A tyrosine flanked by aliphatic side chains marks this site on the small subunit of bacterial propanediol dehydratase.

Target: MRISRETLEYQAQIAEQMQRHAIARNLRRAGELIAIPDSRILEIYNALRPYRSSTEELLAIADELEYQYQATINAAFIRESAEVYRQRDKLRKKEA

Starting 90-residue minibinder: QKRAEEAEEIIERAFERIDRATEEGGSPEAIIEILVSAYLALMEFIADDDDGSDDDFDFFLSDDDDDEFFADRFFLAMAAKYAAKYLSSQ

Folding the sequences together gives this model.
């Protein structure tokens, strides 16, 4: 049986009923990643590390997640990272 | 406390293995095995001393002052996805 976004959402609901809110948040983020190819997920992970991406690159990833994969939680998360990295000077540097 | 240090070591070790596998041109399957291993180790760690709270799940991941905060949170989502897929295919 294949795992699906709906299965992970169901598991997240169970985790919330058990007062495991952090696990539930993680399962919902995971559910959004189901349809994304393995190689693309690894690219996004590496792009999200500090000093790896420009603001424009992170926002483009967030748009892809939101509009192509309907991954709204992850899209918001990555948009937040772009702003935090801008504020803390952790975006990609030209000579890094 | 000491438990936070142990969980941090599990994550750090997993990051190092992923970085090494990526540099060596490792297959996605090798990286998936690392993610599944790390997720299961963290779940065993939490369950071993769990009092019904999931503070331990968030505790070892640093606050938003940590350079790798966003990557760590995304890493945990990756790990949960692949752990679920891997176990369901057995």
């Amino acid at each position: 049986m294949r795992i699906s976004r709906e299965t992970l959402e169901y598991q997240a609901q169970i985790a919330e009923q058990m007062q495991r809110h952090a696990i539930a948040r993680n399962l919902r983020r995971a559910g959004e990643l189901i349809a994304i190819p393995d190689s693309r997920i690894l690219e996004i992970y590496n792009a999200l590390r500090p000093y790896r991406s420009s603001t424009e690159e992170l926002l483009a990833i967030a748009d892809e997640l939101e509009y192509q994969y309907q991954a709204t939680i992850n899209a918001a998360f990555i948009r937040e990272s772009a702003e935090v990295y801008r504020q803390r000077d952790k975006l990609r540097k030209k000579e890094a | 406390q000491k438990r936070a240090e142990e969980a941090e070591e599990i994550i750090e070790r997993a990051f190092e293995r992923i970085d090494r596998a990526t540099e060596e041109g490792g297959s996605p399957e090798a990286i998936i095995e690392i993610l599944v291993s790390a997720y299961l180790a963290l779940m065993e760690f939490i369950a071993d001393d769990d009092d019904g709270s999931d503070d331990d799940f968030d505790f070892f991941l640093s606050d938003d002052d940590d350079d790798e905060f966003f990557a760590d949170r995304f890493f945990l989502a990756m790990a949960a996805k692949y752990a679920a897929k891997y176990l369901s295919s057995q």

That tyrosine, target Tyr45, meets binder Phe15, Phe74, Phe75 and Met78. All structures and outcomes here are computed predictions, untested by experiment. Each variant adds binder substitutions to the best design so far, called the reference.

## Variant 1

What binding outcome is expected from F15L/D65A/F70Y/F75P?

Prediction: Likely much impaired relative to the reference. No reliable pose emerges. Binder Phe15 and Phe75 normally rest against target Tyr45, and binder Asp65 pairs with target Arg88. Alanine removes that charge, while proline may distort binder helix 3.

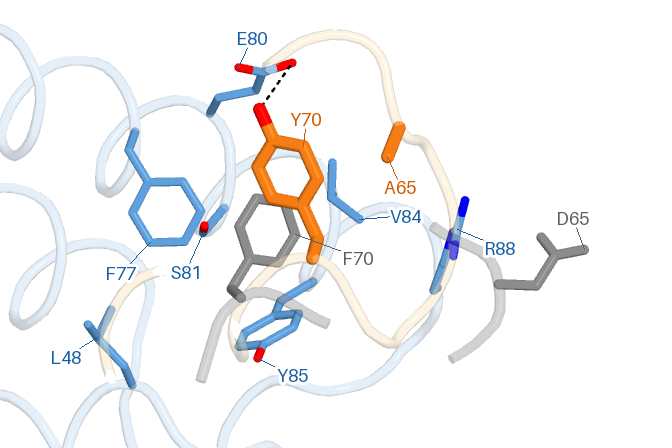
F70Y/D65A near target Phe77, Tyr85 and Arg88, with old side chains gray, new ones orange and target residues blue. Dashes in these pictures mark polar contacts in a single prediction; the text follows the consensus of the predictions, so the two can differ.

## Variant 2

Does S53M/E68D/A71H/A80K reduce affinity?

Prediction: Yes, it likely falls sharply. The binder's placement becomes uncertain. Its Ala71 lies against target Arg49 and its Ala80 grazes target Asn26, Leu27 and Ala30, so larger residues may not fit.

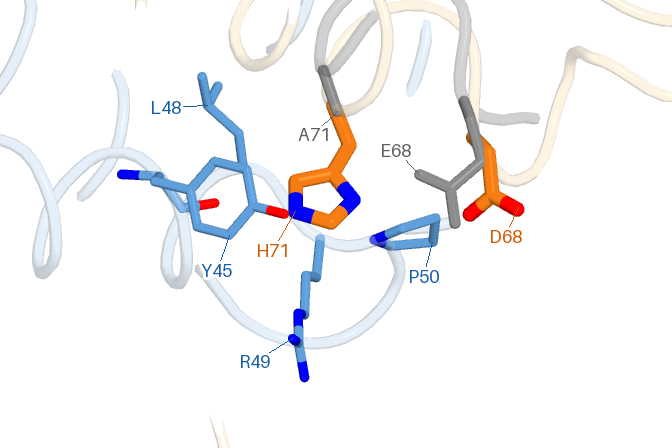
A71H/E68D beside target Arg49 and Pro50.

## Variant 3

In which direction does F15M/P28I/F70I/R73K shift affinity?

Prediction: Upward; affinity likely rises greatly, and this becomes the reference. In binder helix 2, Pro28 only brushes target Asp38, whereas Ile28 lies against target Asp38, Ser39 and Leu42. Binder Ile70 trades target Glu80 for Leu48, while binder Met15 and Lys73 retain contact with target Tyr45 and Phe77, respectively. Better hydrophobic fit is plausible, though no substitution is isolated.

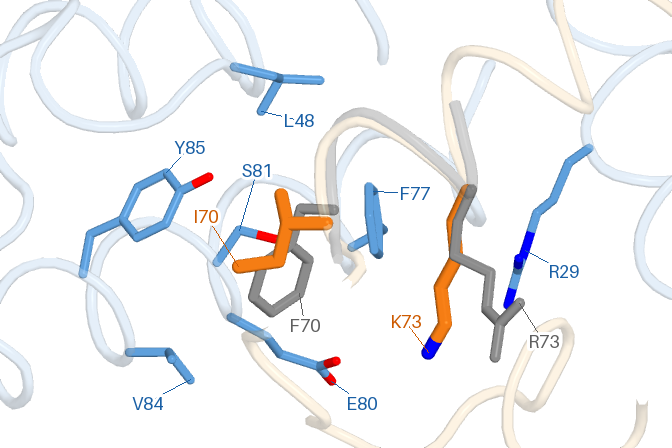
F70I/R73K with target Leu48, Phe77 and Tyr85.

## Variant 4

What consequence does Y39N/L61A/A77Y have for binding?

Prediction: Binding likely becomes much weaker. The model finds no dependable arrangement. Binder Ala77 sits close enough to hydrogen-bond to target Asn26 through its backbone, perhaps leaving no room for tyrosine.

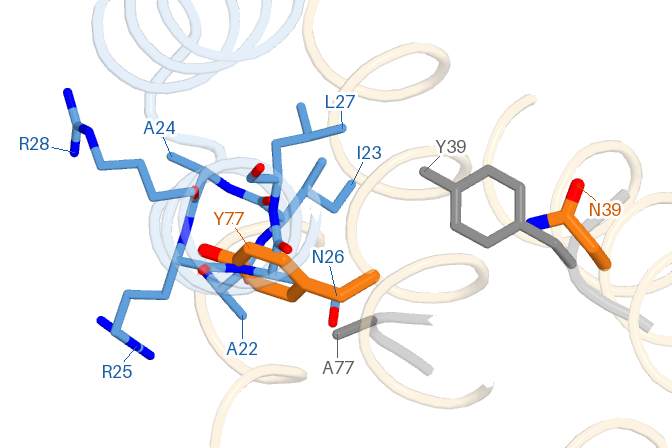
A77Y/Y39N, overlaid on the earlier design's pose, near target Asn26 and Leu27.

## Variant 5

How is E16R/K85R/S88A expected to bind?

Prediction: Likely better than the reference, which it replaces. Binder Arg85 forms a salt bridge with target Asp38, as binder Lys81 now does too. Binder Ala88 settles against target Ile3, which position 85 leaves. Charge pairing and nonpolar contact may both help; binder Arg16 has no lasting target partner.

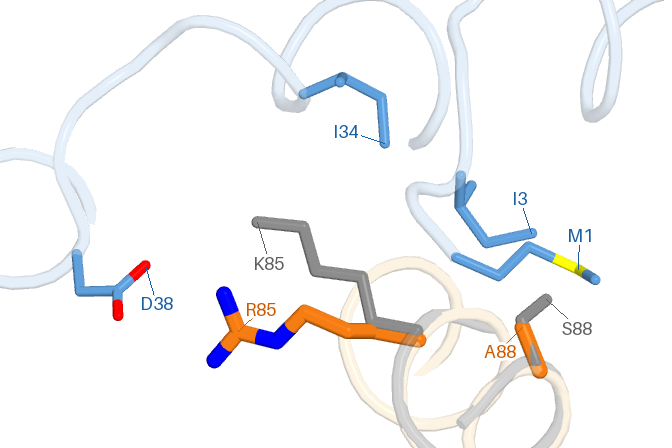
K85R/S88A beside target Ile3 and Asp38.

## Variant 6

Does I46V/D58K/F74Y/A88D lower affinity?

Prediction: Yes, a large drop is expected. Binder Tyr74 keeps phenylalanine's contacts and adds a hydrogen bond to the target Ile41 backbone, which may not repay burying a hydroxyl. Binder Asp88, now charged, largely releases target Ile3.

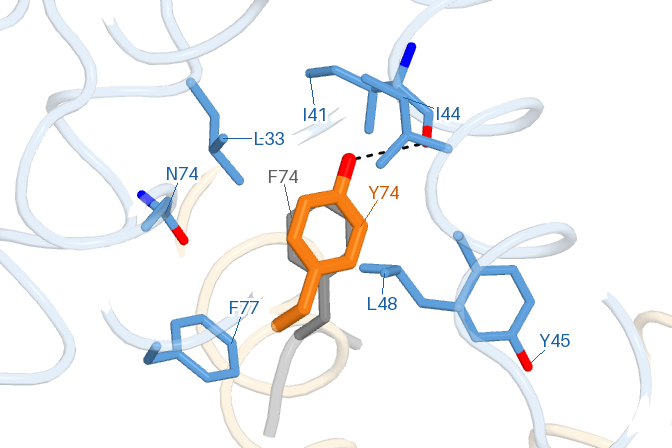
F74Y among target Leu33, Ile41 and Tyr45.

## Variant 7

Which way does D63H/D65E/L76N/M78R move affinity?

Prediction: Downward; affinity likely drops steeply. The complex is unresolved. Binder Met78 normally lies against target Ile41 and Tyr45, a nonpolar surface probably ill suited to arginine's charge.

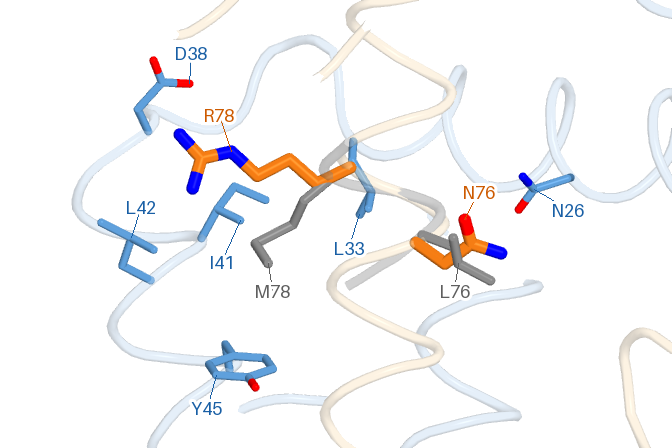
M78R/L76N near target Asn26, Ile41 and Tyr45.

## Variant 8

What does F57S/D58M/D63E/L76F do to binding?

Prediction: It likely becomes far weaker. No trustworthy pose results. The replaced loop residues hardly engage the target, and binder Leu76 bonds to target Asn26 through its backbone, so the contacts offer no clear explanation.

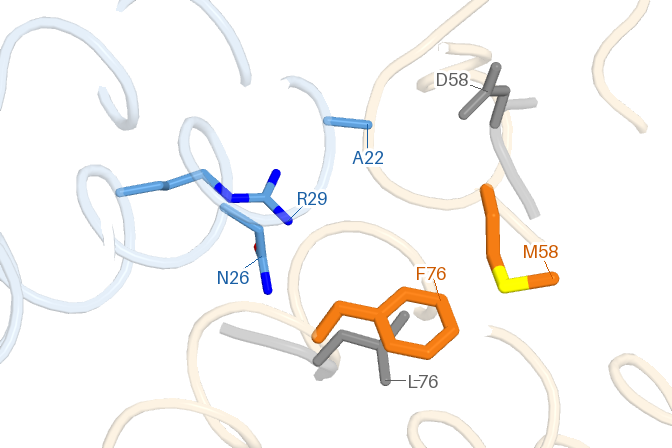
L76F/D58M near target Ala22, Asn26 and Arg29.

## Variant 9

What outcome is expected for D67G/F75W/Y82K/R85Q?

Prediction: Binding is likely severely impaired. Placement is uncertain, but lost charge pairing could contribute: in the reference, binder Asp67 bridges to target Arg88 and Lys90, and binder Arg85 to target Asp38.

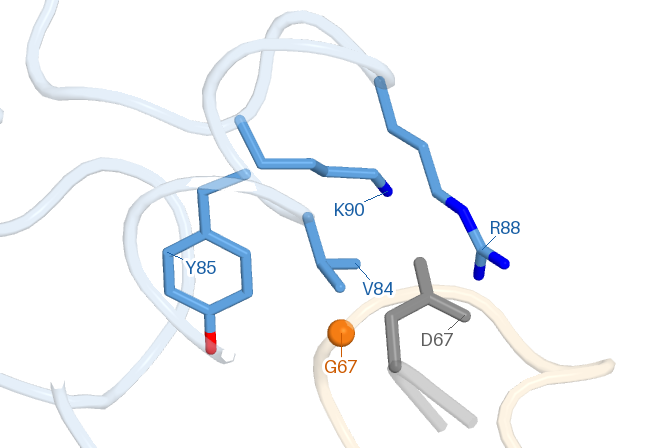
D67G beside target Arg88 and Lys90.

## Variant 10

Does M43Q/E68D/A77I reduce affinity?

Prediction: Yes, likely by a wide margin. Binder Ile77 reaches target Ala30 and Leu33 but loses the backbone hydrogen bond to target Asn26, and binder Phe74 leaves target Ile41. Added bulk may displace the helix. Binder positions 43 and 68 make no persistent target contact.

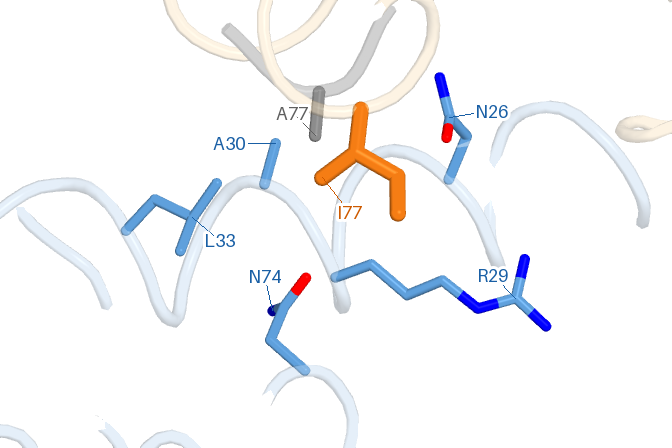
A77I with target Asn26, Ala30 and Leu33.

## Variant 11

In which direction does T22R/Y82F/A84N shift affinity?

Prediction: Downward, likely a long way. Binder Phe82 cannot keep tyrosine's hydrogen bond to target Asp38. Binder Asn84 puts a polar amide against target Ile3 and Leu8, a possible mismatch, while binder Arg22 only skims target Leu42 and Asn46.

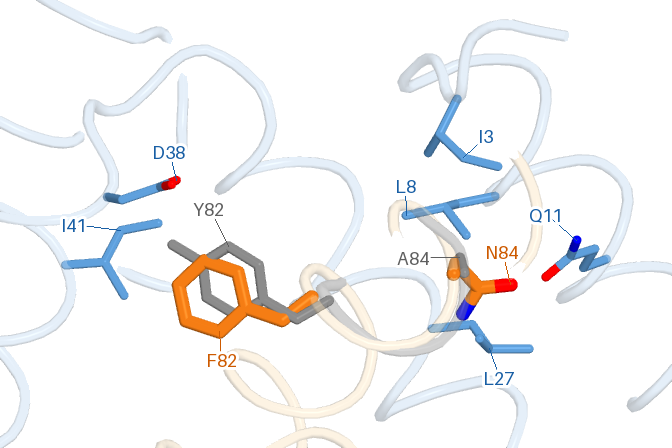
A84N/Y82F near target Ile3, Leu8 and Asp38.

## Variant 12

How does L61N/F74L/K81E/A88N affect binding?

Prediction: It likely weakens greatly. No convincing complex forms in the model. Binder Glu81 may repel target Asp38, lysine's former partner, and binder Leu74 may underfill the hydrophobic pocket beside target Tyr45.

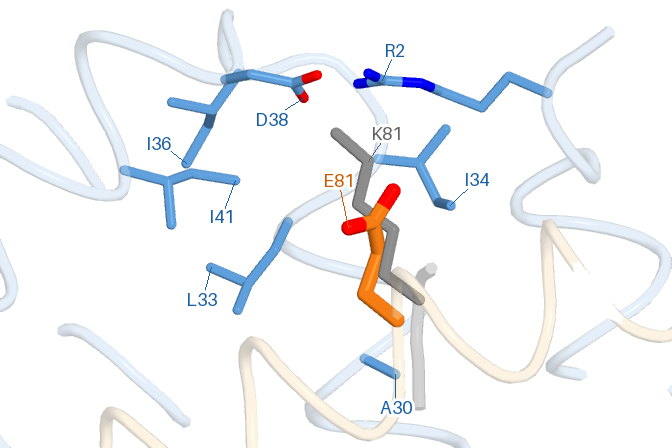
K81E beside target Leu33, Ile34 and Asp38.

## Variant 13

How is I28W/L61F/A71Y expected to fare?

Prediction: Likely far worse than the reference. Binder Tyr71 adds contact with target Tyr45, Leu48 and Pro50, but binder Trp28 loses target Ser39, and binder Phe61 moves from target Ala22 to Arg29. The larger rings may disturb the fit.

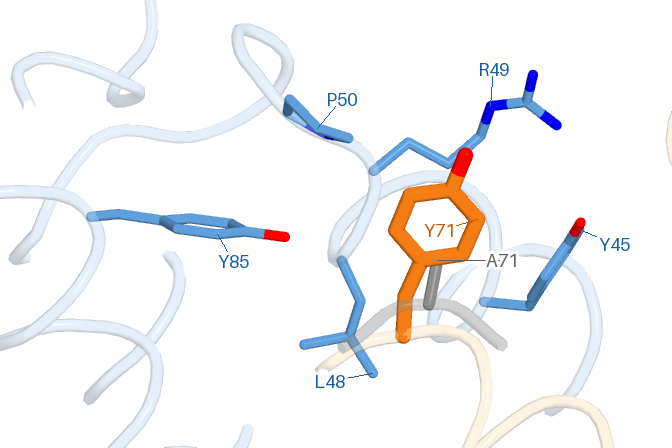
A71Y among target Tyr45, Leu48 and Arg49.

## Variant 14

Does F75Y/A80E/Y82Q/R85K cost affinity?

Prediction: Yes, a large loss is expected. The binder cannot be placed reliably. Its Tyr82 and Arg85, both partners of target Asp38, change together, and its Glu80 may crowd target Leu27 and Ala30.

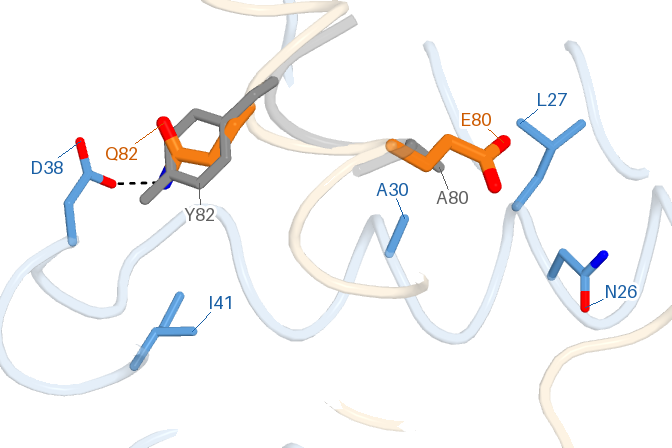
Y82Q/A80E near target Leu27, Ala30 and Asp38.

## Variant 15

Which way does L40Q/D48R/Y82F shift affinity?

Prediction: Neither; affinity is likely about unchanged, and the reference stays. Binder Phe82 loses the hydrogen bond to target Asp38 but still touches it, while binder Gln40 and Arg48 lack steady target partners. That bond seems dispensable, pointing to T22R or A84N in variant 11.

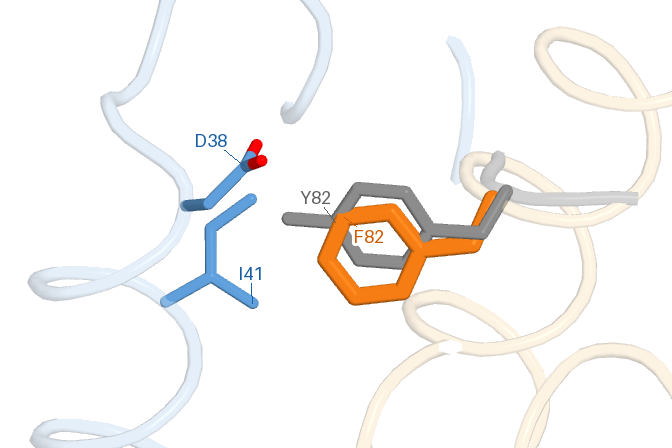
Y82F beside target Asp38 and Ile41.

## Variant 16

What consequence does M15F/L61R/D65F/R85Y have?

Prediction: Binding likely becomes much weaker. The geometry is uncertain. Tyrosine cannot reproduce binder Arg85's salt bridge to target Asp38, and arginine may suit target Ala22 less than binder Leu61 does.

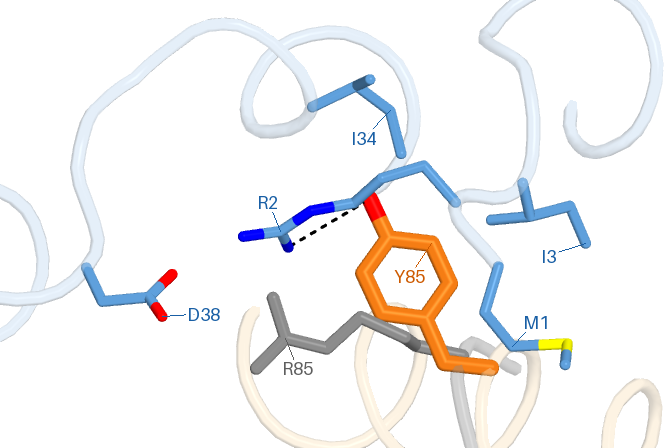
R85Y near target Ile3 and Asp38.

## Variant 17

What binding outcome is expected from L76Y/K81F/A88F?

Prediction: Likely greatly impaired. Binder Phe81 retains nonpolar contact but forfeits lysine's salt bridge to target Asp38 and hydrogen bonds to the target backbone at Leu33, Ile34 and Ile36. Binder Tyr76 loses its backbone bond to target Asn26. Aromatic packing apparently cannot compensate.

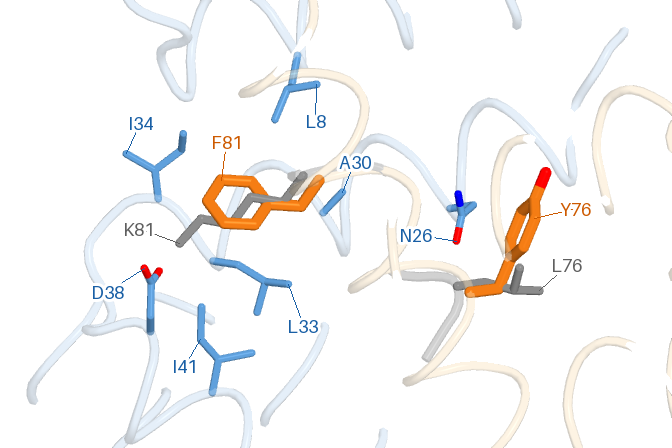
K81F/L76Y with target Asn26, Leu33 and Asp38.

## Variant 18

Does F57G/D63E/A71M/F74Q reduce affinity?

Prediction: Yes, likely severely. Binder Gln74 loses target Leu33, Ile41 and Ile44, suggesting that an amide fills this pocket poorly. Binder Met71 gains contacts and binder Glu63 pairs with target Arg25, without rescuing the variant.

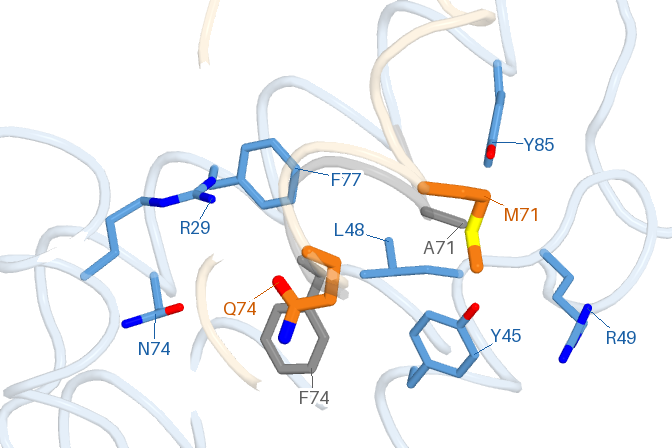
F74Q/A71M beside target Tyr45, Leu48 and Arg49.

## Variant 19

In which direction does I31F/D63Y/D67S/Y82N move affinity?

Prediction: Downward; affinity likely falls sharply. No pose is well supported. Serine cannot keep binder Asp67's salt bridges, and binder Phe31 may fit target Leu42 less well than isoleucine.

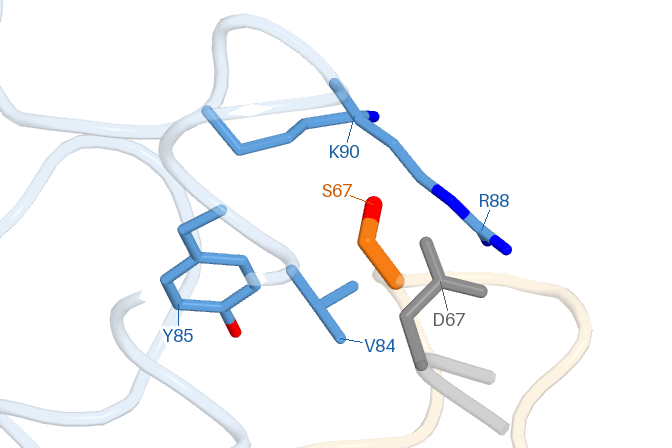
D67S near target Tyr85, Arg88 and Lys90.

## What the target wants

The best design is variant 5, carrying F15M/E16R/P28I/F70I/R73K/K85R/S88A and predicted to bind far better than the start.

Final sequence: QKRAEEAEEIIERAMRRIDRATEEGGSIEAIIEILVSAYLALMEFIADDDDGSDDDFDFFLSDDDDDEFIADKFFLAMAAKYAARYLASQ

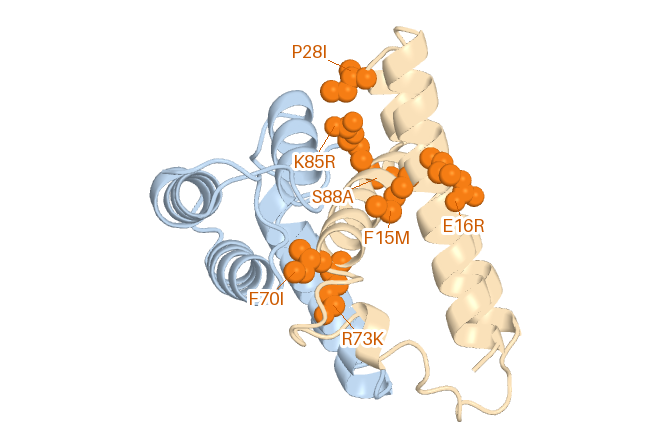
The final complex, with the target pale blue, the binder pale orange and side chains differing from the start as orange spheres.

The predictions favor a hydrophobic face on binder helix 3. Its Phe74 occupies the pocket of target Leu33, Ile41, Ile44, Tyr45 and Leu48, while binder Met15, Phe75 and Met78 also meet target Tyr45. Binder Ile70 covers target Phe77, Val84 and Tyr85, and binder Ile28 and Ile31 meet target Leu42.

Around this core, they favor complementary charges: binder Lys81 and Arg85 at target Asp38, with the lysine also bonding to the target backbone, and binder Asp67 at target Arg88 and Lys90. Backbone bonds from binder Leu76 and Ala77 to target Asn26 appear worth keeping, whereas binder Tyr82's hydroxyl seems optional.

They disfavor polar groups at binder positions 74 and 78, loss of those charge pairs, and larger or polar replacements for binder alanines 71, 77, 80, 84 and 88. Because substitutions always come in groups, each single-position preference remains an inference.